Biochemist: The target is the hemerythrin-like domain-containing protein from Bradymonas sediminis.

Target sequence: MQLTLQHAKIDAHISVMREPLHCKSESLLNDAERLLELKNYSRRIGQMLDEYVHEQQCSLLLKATRILGDSLEEVCAIHEQNAKLIAQHRHFDALLNDANLTLDRQWLAEVRAQFDRLCACFERQSAAEREFYAQYSTIIFPAGAATD

Starting minibinder: MKERFRKLTKRQLKRLLGVVEGIYESQKEYVDRLRRRGDPRAETAARAAEEYREIVEELREVLEEVERAEG

In silico complex, binder last:
Amino acid sequence: MQLTLQHAKIDAHISVMREPLHCKSESLLNDAERLLELKNYSRRIGQMLDEYVHEQQCSLLLKATRILGDSLEEVCAIHEQNAKLIAQHRHFDALLNDANLTLDRQWLAEVRAQFDRLCACFERQSAAEREFYAQYSTIIFPAGAATD
Amino acid sequence: MKERFRKLTKRQLKRLLGVVEGIYESQKEYVDRLRRRGDPRAETAARAAEEYREIVEELREVLEEVERAEG
Repeated sequence: MQLTLQHAKIDAHISVMREPLHCKSESLLNDAERLLELKNYSRRIGQMLDEYVHEQQCSLLLKATRILGDSLEEVCAIHEQNAKLIAQHRHFDALLNDANLTLDRQWLAEVRAQFDRLCACFERQSAAEREFYAQYSTIIFPAGAATD
Repeated sequence: MKERFRKLTKRQLKRLLGVVEGIYESQKEYVDRLRRRGDPRAETAARAAEEYREIVEELREVLEEVERAEG
């Protein structure tokens, strides 16, 4: 299973975006090349999130749902965090790529705020998944529990 | 099969049903995307979607049993 690697790749792509978006300078407004790079990273993240969530649904969540009926809250929590993360990324990506918006201070402030929300969503999803693995991996994956 | 769901309250059943229905619909769309691009993962994804459909049916049946018992 490659879920751990897929998750790390998403984390890495988000991390690349952190420096240019955490800089308080307005220079990004005048850097079309850097802005294009951010747009491309955001779209790549969206593709990776879609693949990750659906591959998780084919494996971890399906097995958990079939085996753990009593663990309803944990299964629902993973699903809810995945849905929130995807929705937050869609909102961020739409804002970053909206050709009808004026690229000014107000826009940049909103892009930064939405990126911070995206990072927070990703951290919450990561924490929910780690907690779930910690509690249930040996029950769900008895043959493969030791692999990561 | 359905026995594990009979331990749940009505509220828990409705919540789980909503979640699994959402996953099933999302997974069907994923299967369609994979098939359109010839992705070999499509068959595994389709089997997973079918398993989710079966779980949805089981949850619906248990929820109907609980609702009948209430009157």

Structural biologist: Nothing here comes from an assay; all structures and effects on binding are computed predictions.

Biochemist: What's the verdict on the first step, p.Glu51Arg?

Structural biologist: Unfavourable, with far weaker predicted binding. Glu51, in the binder's third helix, lies against target Leu62 and forms a salt bridge with target Arg66. The variant has no reliable pose, plausibly because the swap turns that attraction into repulsion.

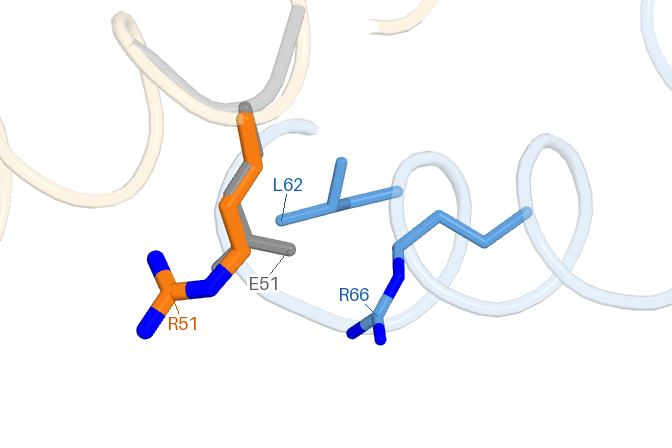
The p.Glu51Arg swap overlaid on the earlier pose, with the old side chain gray, the new one orange and target Leu62 and Arg66 blue. These views use one predicted model apiece and draw its polar contacts as dashes; only those that persist from model to model count as bonds in the text.

Biochemist: Claim: p.Arg15Lys with p.Tyr52Arg is predicted to beat the running best. Agree or disagree?

Structural biologist: Disagree; it's predicted to bind far worse. In the binder's second helix, Arg15 pairs with target Glu73 and Glu80, while lysine reaches only Glu73. In the third, Tyr52 rests against target Gln57 and Leu62, while arginine moves to Cys58 and Leu61. The whole pose shifts, and either swap could be responsible.

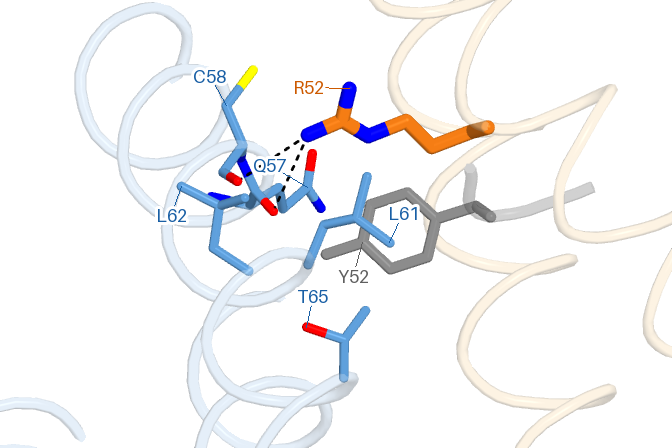
The p.Tyr52Arg swap beside target Gln57, Cys58, Leu61 and Leu62.

Biochemist: What's the effect of p.Ile23Phe on binding?

Structural biologist: Positive, as modelled, so this becomes the running best. Ile23, in the binder's second helix, touches target Gln57 and His79. Phenylalanine keeps both and adds Leu61 and Val75, suggesting that the larger ring fills a partly hydrophobic patch better.

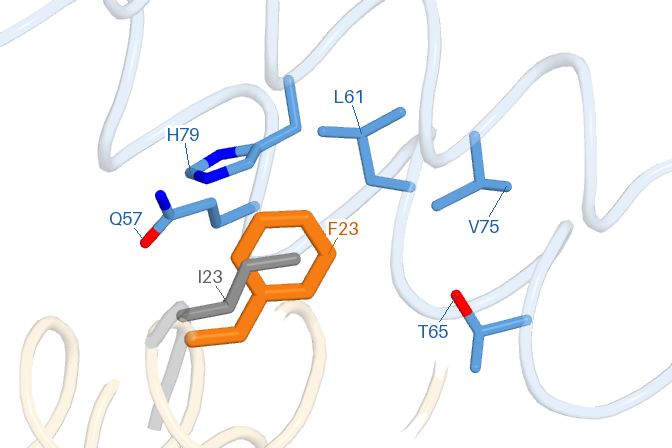
The p.Ile23Phe swap among target Gln57, Leu61, Val75 and His79.

Biochemist: What's the verdict on p.Phe23Asp?

Structural biologist: Unfavourable, with weaker computed binding. Aspartate hydrogen-bonds to target His79 but gives up the ring's contacts with Gln57, Leu61 and Val75. A small, charged group probably suits that patch poorly.

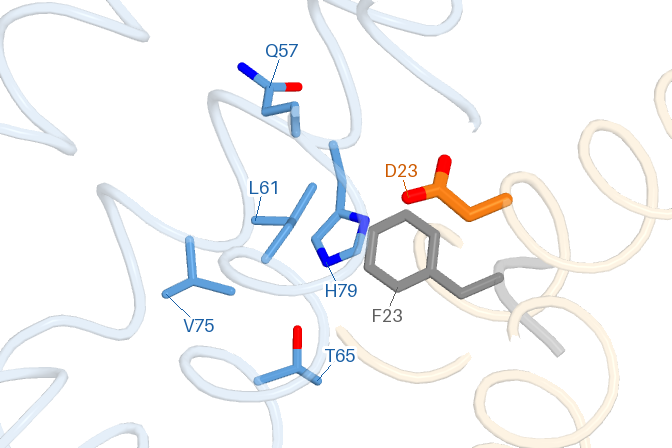
The p.Phe23Asp swap among target Gln57, Leu61, Val75 and His79.

Biochemist: Claim: p.Val20Ile with p.Gln27Glu improves predicted binding. Agree?

Structural biologist: Disagree; it's expected to bind far worse. In the binder's second helix, Val20 only grazes target Thr65, while Gln27 hydrogen-bonds to target Gln57 and the His54 backbone. The variant can't be placed reliably. Losing glutamine's hydrogen-bond donor might matter, but so might isoleucine's bulk.

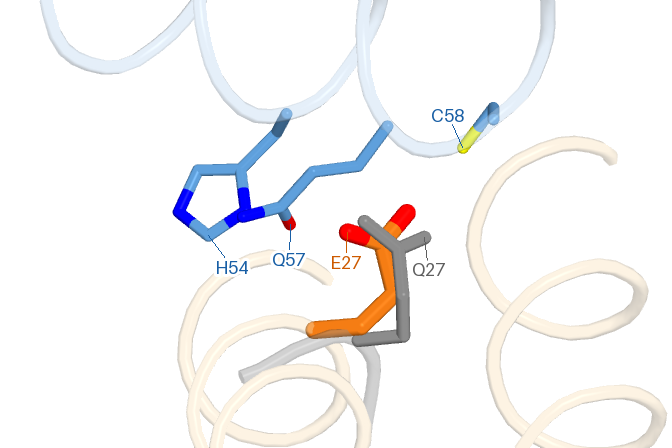
The p.Gln27Glu swap near target His54, Gln57 and Cys58.

Biochemist: What's the effect of p.Arg4Phe with p.Arg33Leu?

Structural biologist: Negative, and the predicted loss is large. Arg4, in the binder's first helix, hydrogen-bonds to the target backbone at Thr65 and Arg66. Binder Arg33 forms a salt bridge with target Asp50. Neither hydrophobic side chain can make those bonds, which may be why no dependable pose emerges.

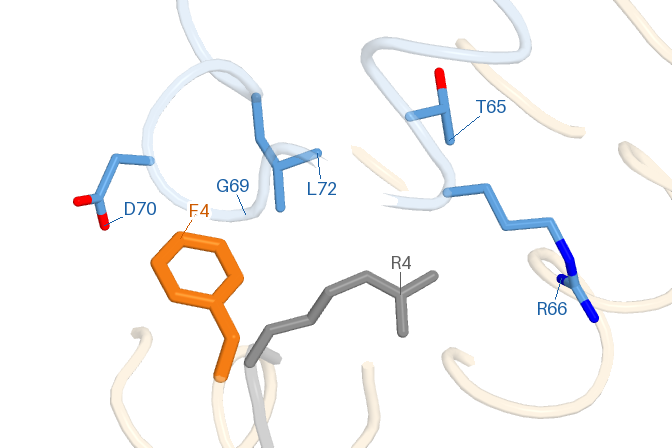
The p.Arg4Phe swap overlaid on the earlier pose, near target Thr65, Arg66 and Gly69.

Biochemist: What's the verdict on p.Leu16Phe?

Structural biologist: Favourable: predicted binding improves, and the swap joins Phe23 in the running best. From the binder's second helix, Leu16 contacts only target Leu72. Phenylalanine also reaches Glu73 and Cys76, probably burying more of that target helix.

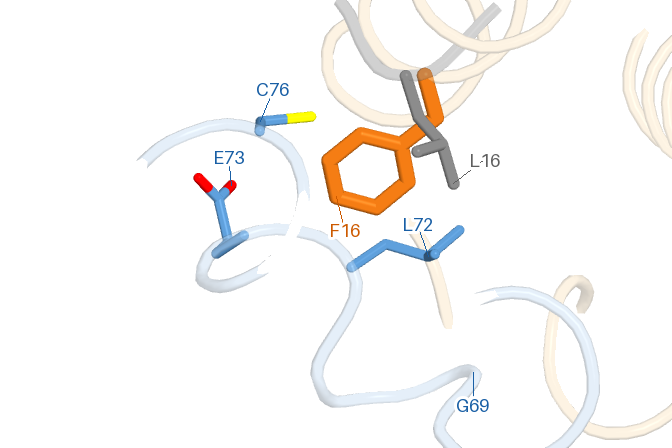
The p.Leu16Phe swap beside target Leu72, Glu73 and Cys76.

Biochemist: Claim: p.Arg15Met gives a better predicted binder. Agree or disagree?

Structural biologist: Disagree; it's computed to be about equal, so binder Arg15 stays. Methionine loses the salt bridges to target Glu73 and Glu80 and only brushes Cys76. Those bridges may add little, perhaps because water competes for the charges.

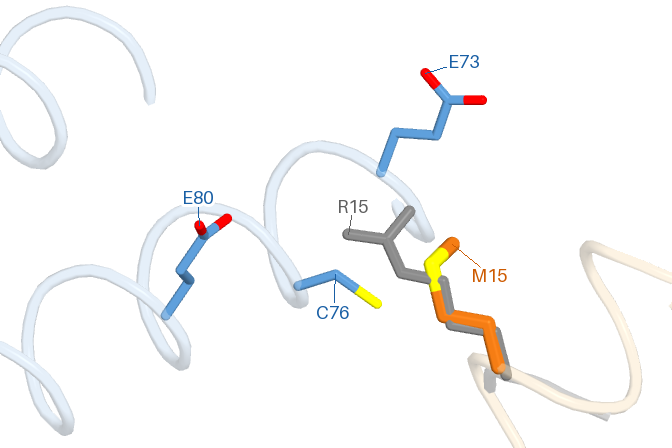
The p.Arg15Met swap near target Glu73, Cys76 and Glu80.

Biochemist: And the effect of p.Phe23Ile?

Structural biologist: Negative, by prediction. Going back to isoleucine keeps target Gln57 and His79 but releases Leu61 and Val75. The ring's reach seems to matter even with binder Phe16 in place.

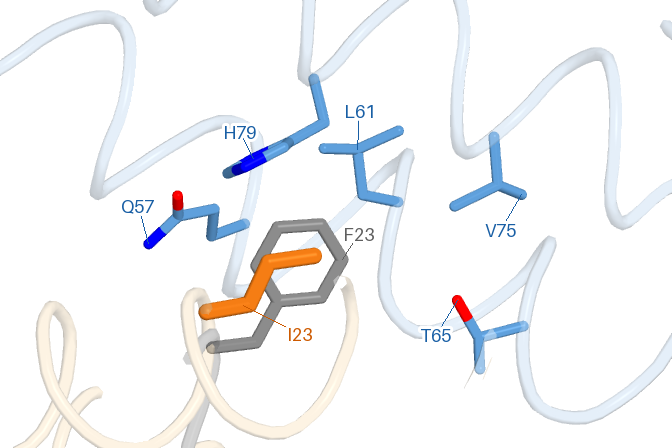
The p.Phe23Ile swap among target Gln57, Leu61, Val75 and His79.

Biochemist: What's the verdict on p.Lys7Val with p.Leu8Met?

Structural biologist: Unfavourable, with weaker modelled binding. Lys7, in the binder's first helix, skims target Asp70, whereas valine has no lasting partner. In the following loop, Leu8 grazes target Gly69, whereas methionine settles against Leu72. Binder Ser26 and Gln27 also lose contacts with target Gln57, which might contribute, though neither swap can be singled out.

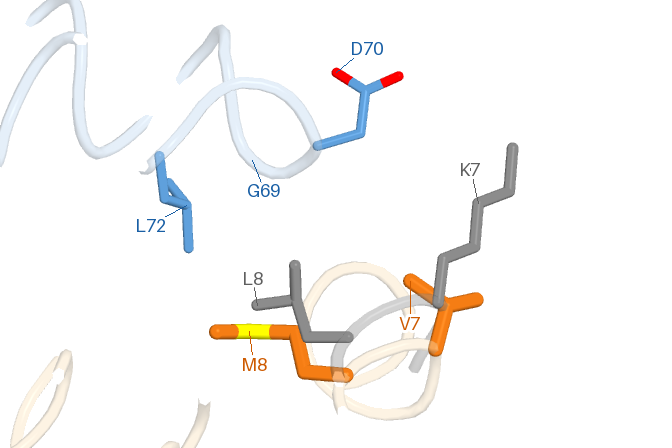
The p.Leu8Met and p.Lys7Val swaps near target Gly69, Asp70 and Leu72.

Biochemist: Claim: p.Arg15Leu is predicted to outdo the running best. Agree?

Structural biologist: Disagree; predicted binding is about level, and the swap isn't kept. Leucine holds none of arginine's contacts with target Glu73, Cys76 and Glu80, again suggesting that they're dispensable here.

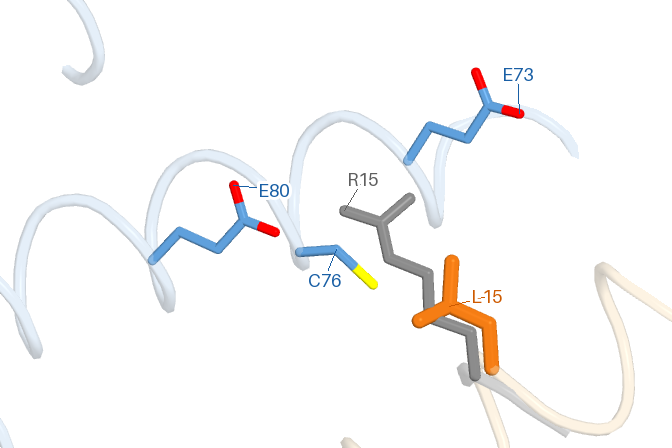
The p.Arg15Leu swap near target Glu73, Cys76 and Glu80.

Biochemist: A verdict on the effect of p.Arg4Phe with p.Arg41Ala?

Structural biologist: Negative, as computed. Binder position 4 trades hydrogen bonds to the target backbone, now at Arg66 and Ile67, for contact with target Leu68. In the binder's third helix, Ala41 loses arginine's salt bridges to target Glu51 and Glu55. Binder Phe23 also slips off target Gln57 and Val75, so several losses could contribute.

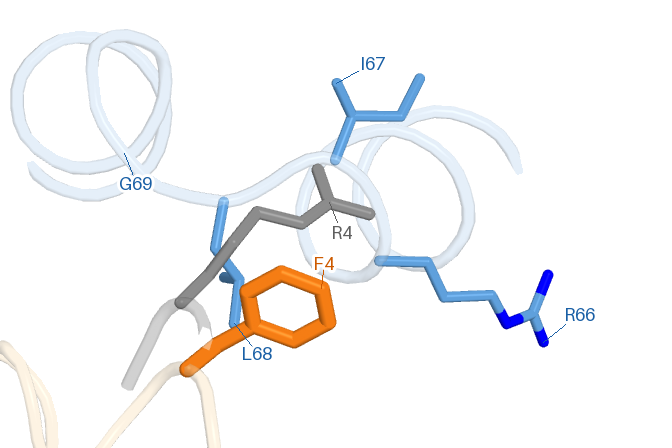
The p.Arg4Phe swap beside target Arg66, Ile67 and Leu68.

Biochemist: What's the verdict on p.Gln12Ser with p.Gln27Tyr?

Structural biologist: Unfavourable, with far weaker binding expected. In the binder's second helix, the shorter Ser12 loses glutamine's hydrogen bond to target Glu73. Binder Tyr27 keeps the bond to the target's His54 backbone but leaves Gln57 to lie against His54 and Cys58. Its bulk may disturb neighbouring contacts, though this step doesn't separate the swaps.

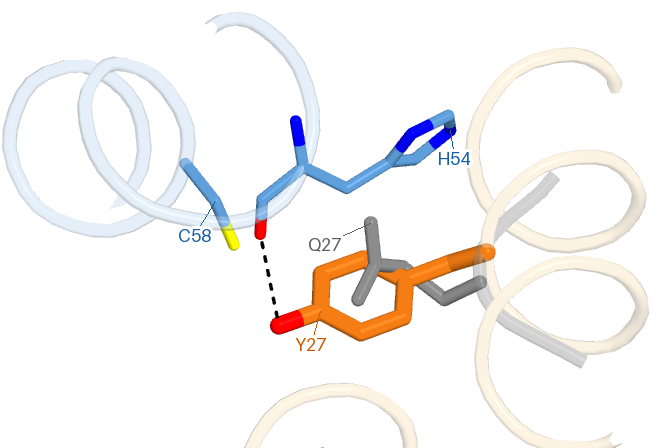
The p.Gln27Tyr swap near target His54 and Cys58, with the old binder overlaid on the new pose.

Biochemist: Claim: p.Met1Lys strengthens predicted binding. Agree or disagree?

Structural biologist: Disagree; it's modelled as about equal, so methionine stays. At the binder's amino terminus, Met1 leans on target Arg66, while lysine finds no stable contact. That interaction appears to matter little.

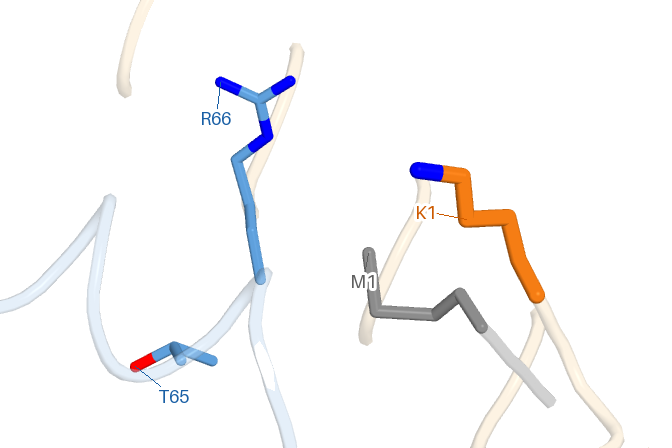
The p.Met1Lys swap near target Thr65 and Arg66.

Biochemist: What's the effect of p.Tyr30Phe with p.Glu51Asp?

Structural biologist: Neutral, in the prediction, and neither is kept. Binder Phe30 lacks the hydroxyl that bonds to target Glu55, but lies against Asp50, His54 and Glu55. Binder Asp51, like glutamate, touches target Leu62 and pairs with Arg66. Given the arginine result, charge may matter more than length at that binder position.

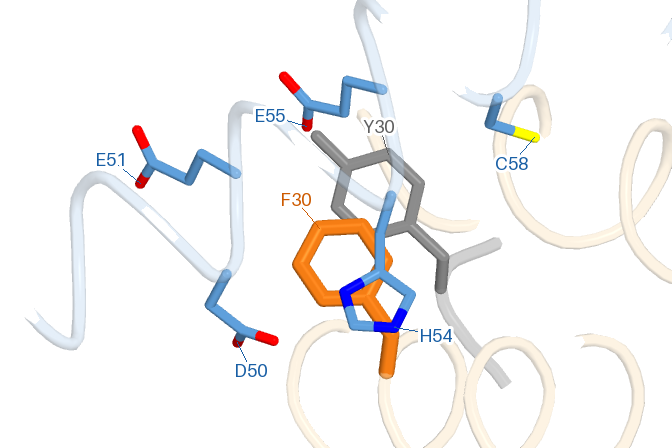
The p.Tyr30Phe swap beside target Asp50, His54 and Glu55.

Biochemist: What's the verdict on p.Arg4Asn with p.Ala45His?

Structural biologist: Favourable: computed binding improves, and both enter the running best. Binder Asn4 gives up arginine's backbone bonds and rests on target Gly69. In the binder's third helix, Ala45 scarcely reaches target Cys58, whereas histidine meets His54, Glu55 and Cys58. It also hydrogen-bonds to target Glu55, as binder Tyr30 stops doing so. Filling that space could explain the gain, but neither swap appears alone.

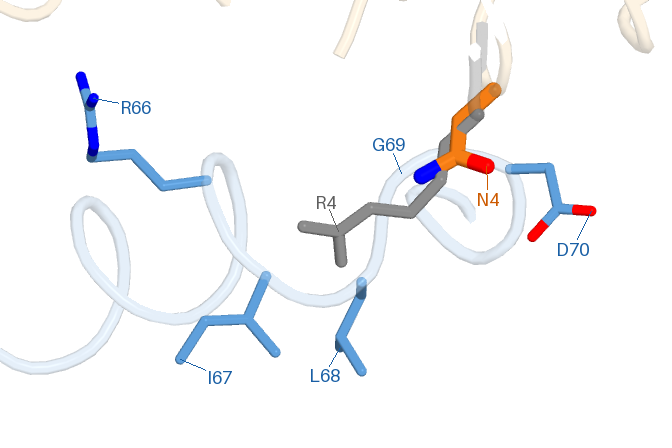
The p.Arg4Asn swap near target Arg66, Ile67 and Gly69.

Biochemist: Which design is best overall?

Structural biologist: The one carrying p.Ile23Phe, p.Leu16Phe, p.Arg4Asn and p.Ala45His, which is predicted to bind far better than the start, with a confidently modelled interface.

Final sequence: MKENFRKLTKRQLKRFLGVVEGFYESQKEYVDRLRRRGDPRAETHARAAEEYREIVEELREVLEEVERAEG

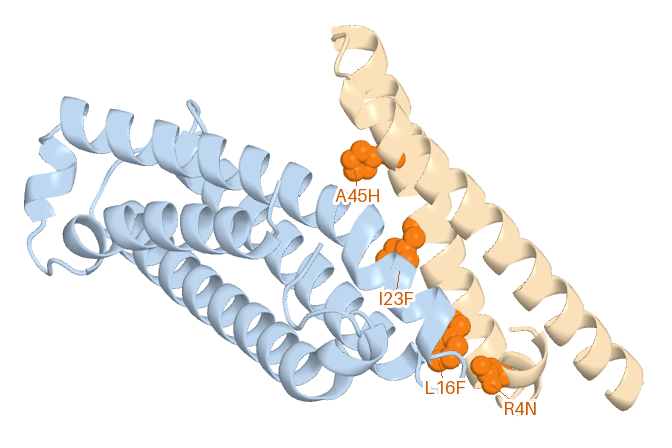
The final complex, with the target pale blue, the binder pale orange and side chains that differ from the start as orange spheres.

Biochemist: So what does this target want from a binder?

Structural biologist: The predictions favour broad packing against its helices. The clearest cases are phenylalanine at binder position 23, reaching target Leu61 and Val75, and at 16, covering target Leu72 and Cys76. Binder His45, facing target His54 and Glu55, is favoured together with Asn4.

They also favour an acidic side chain at binder position 51, opposite target Arg66. Binder Gln27, Arg33, Arg41 and Tyr52 look worth keeping for their polar bonds, though that evidence comes from paired swaps. Binder positions 1 and 15 seem more tolerant. The changes they most directly discourage are arginine at binder position 51 and trading the ring at 23 for a smaller side chain, whether hydrophobic or acidic.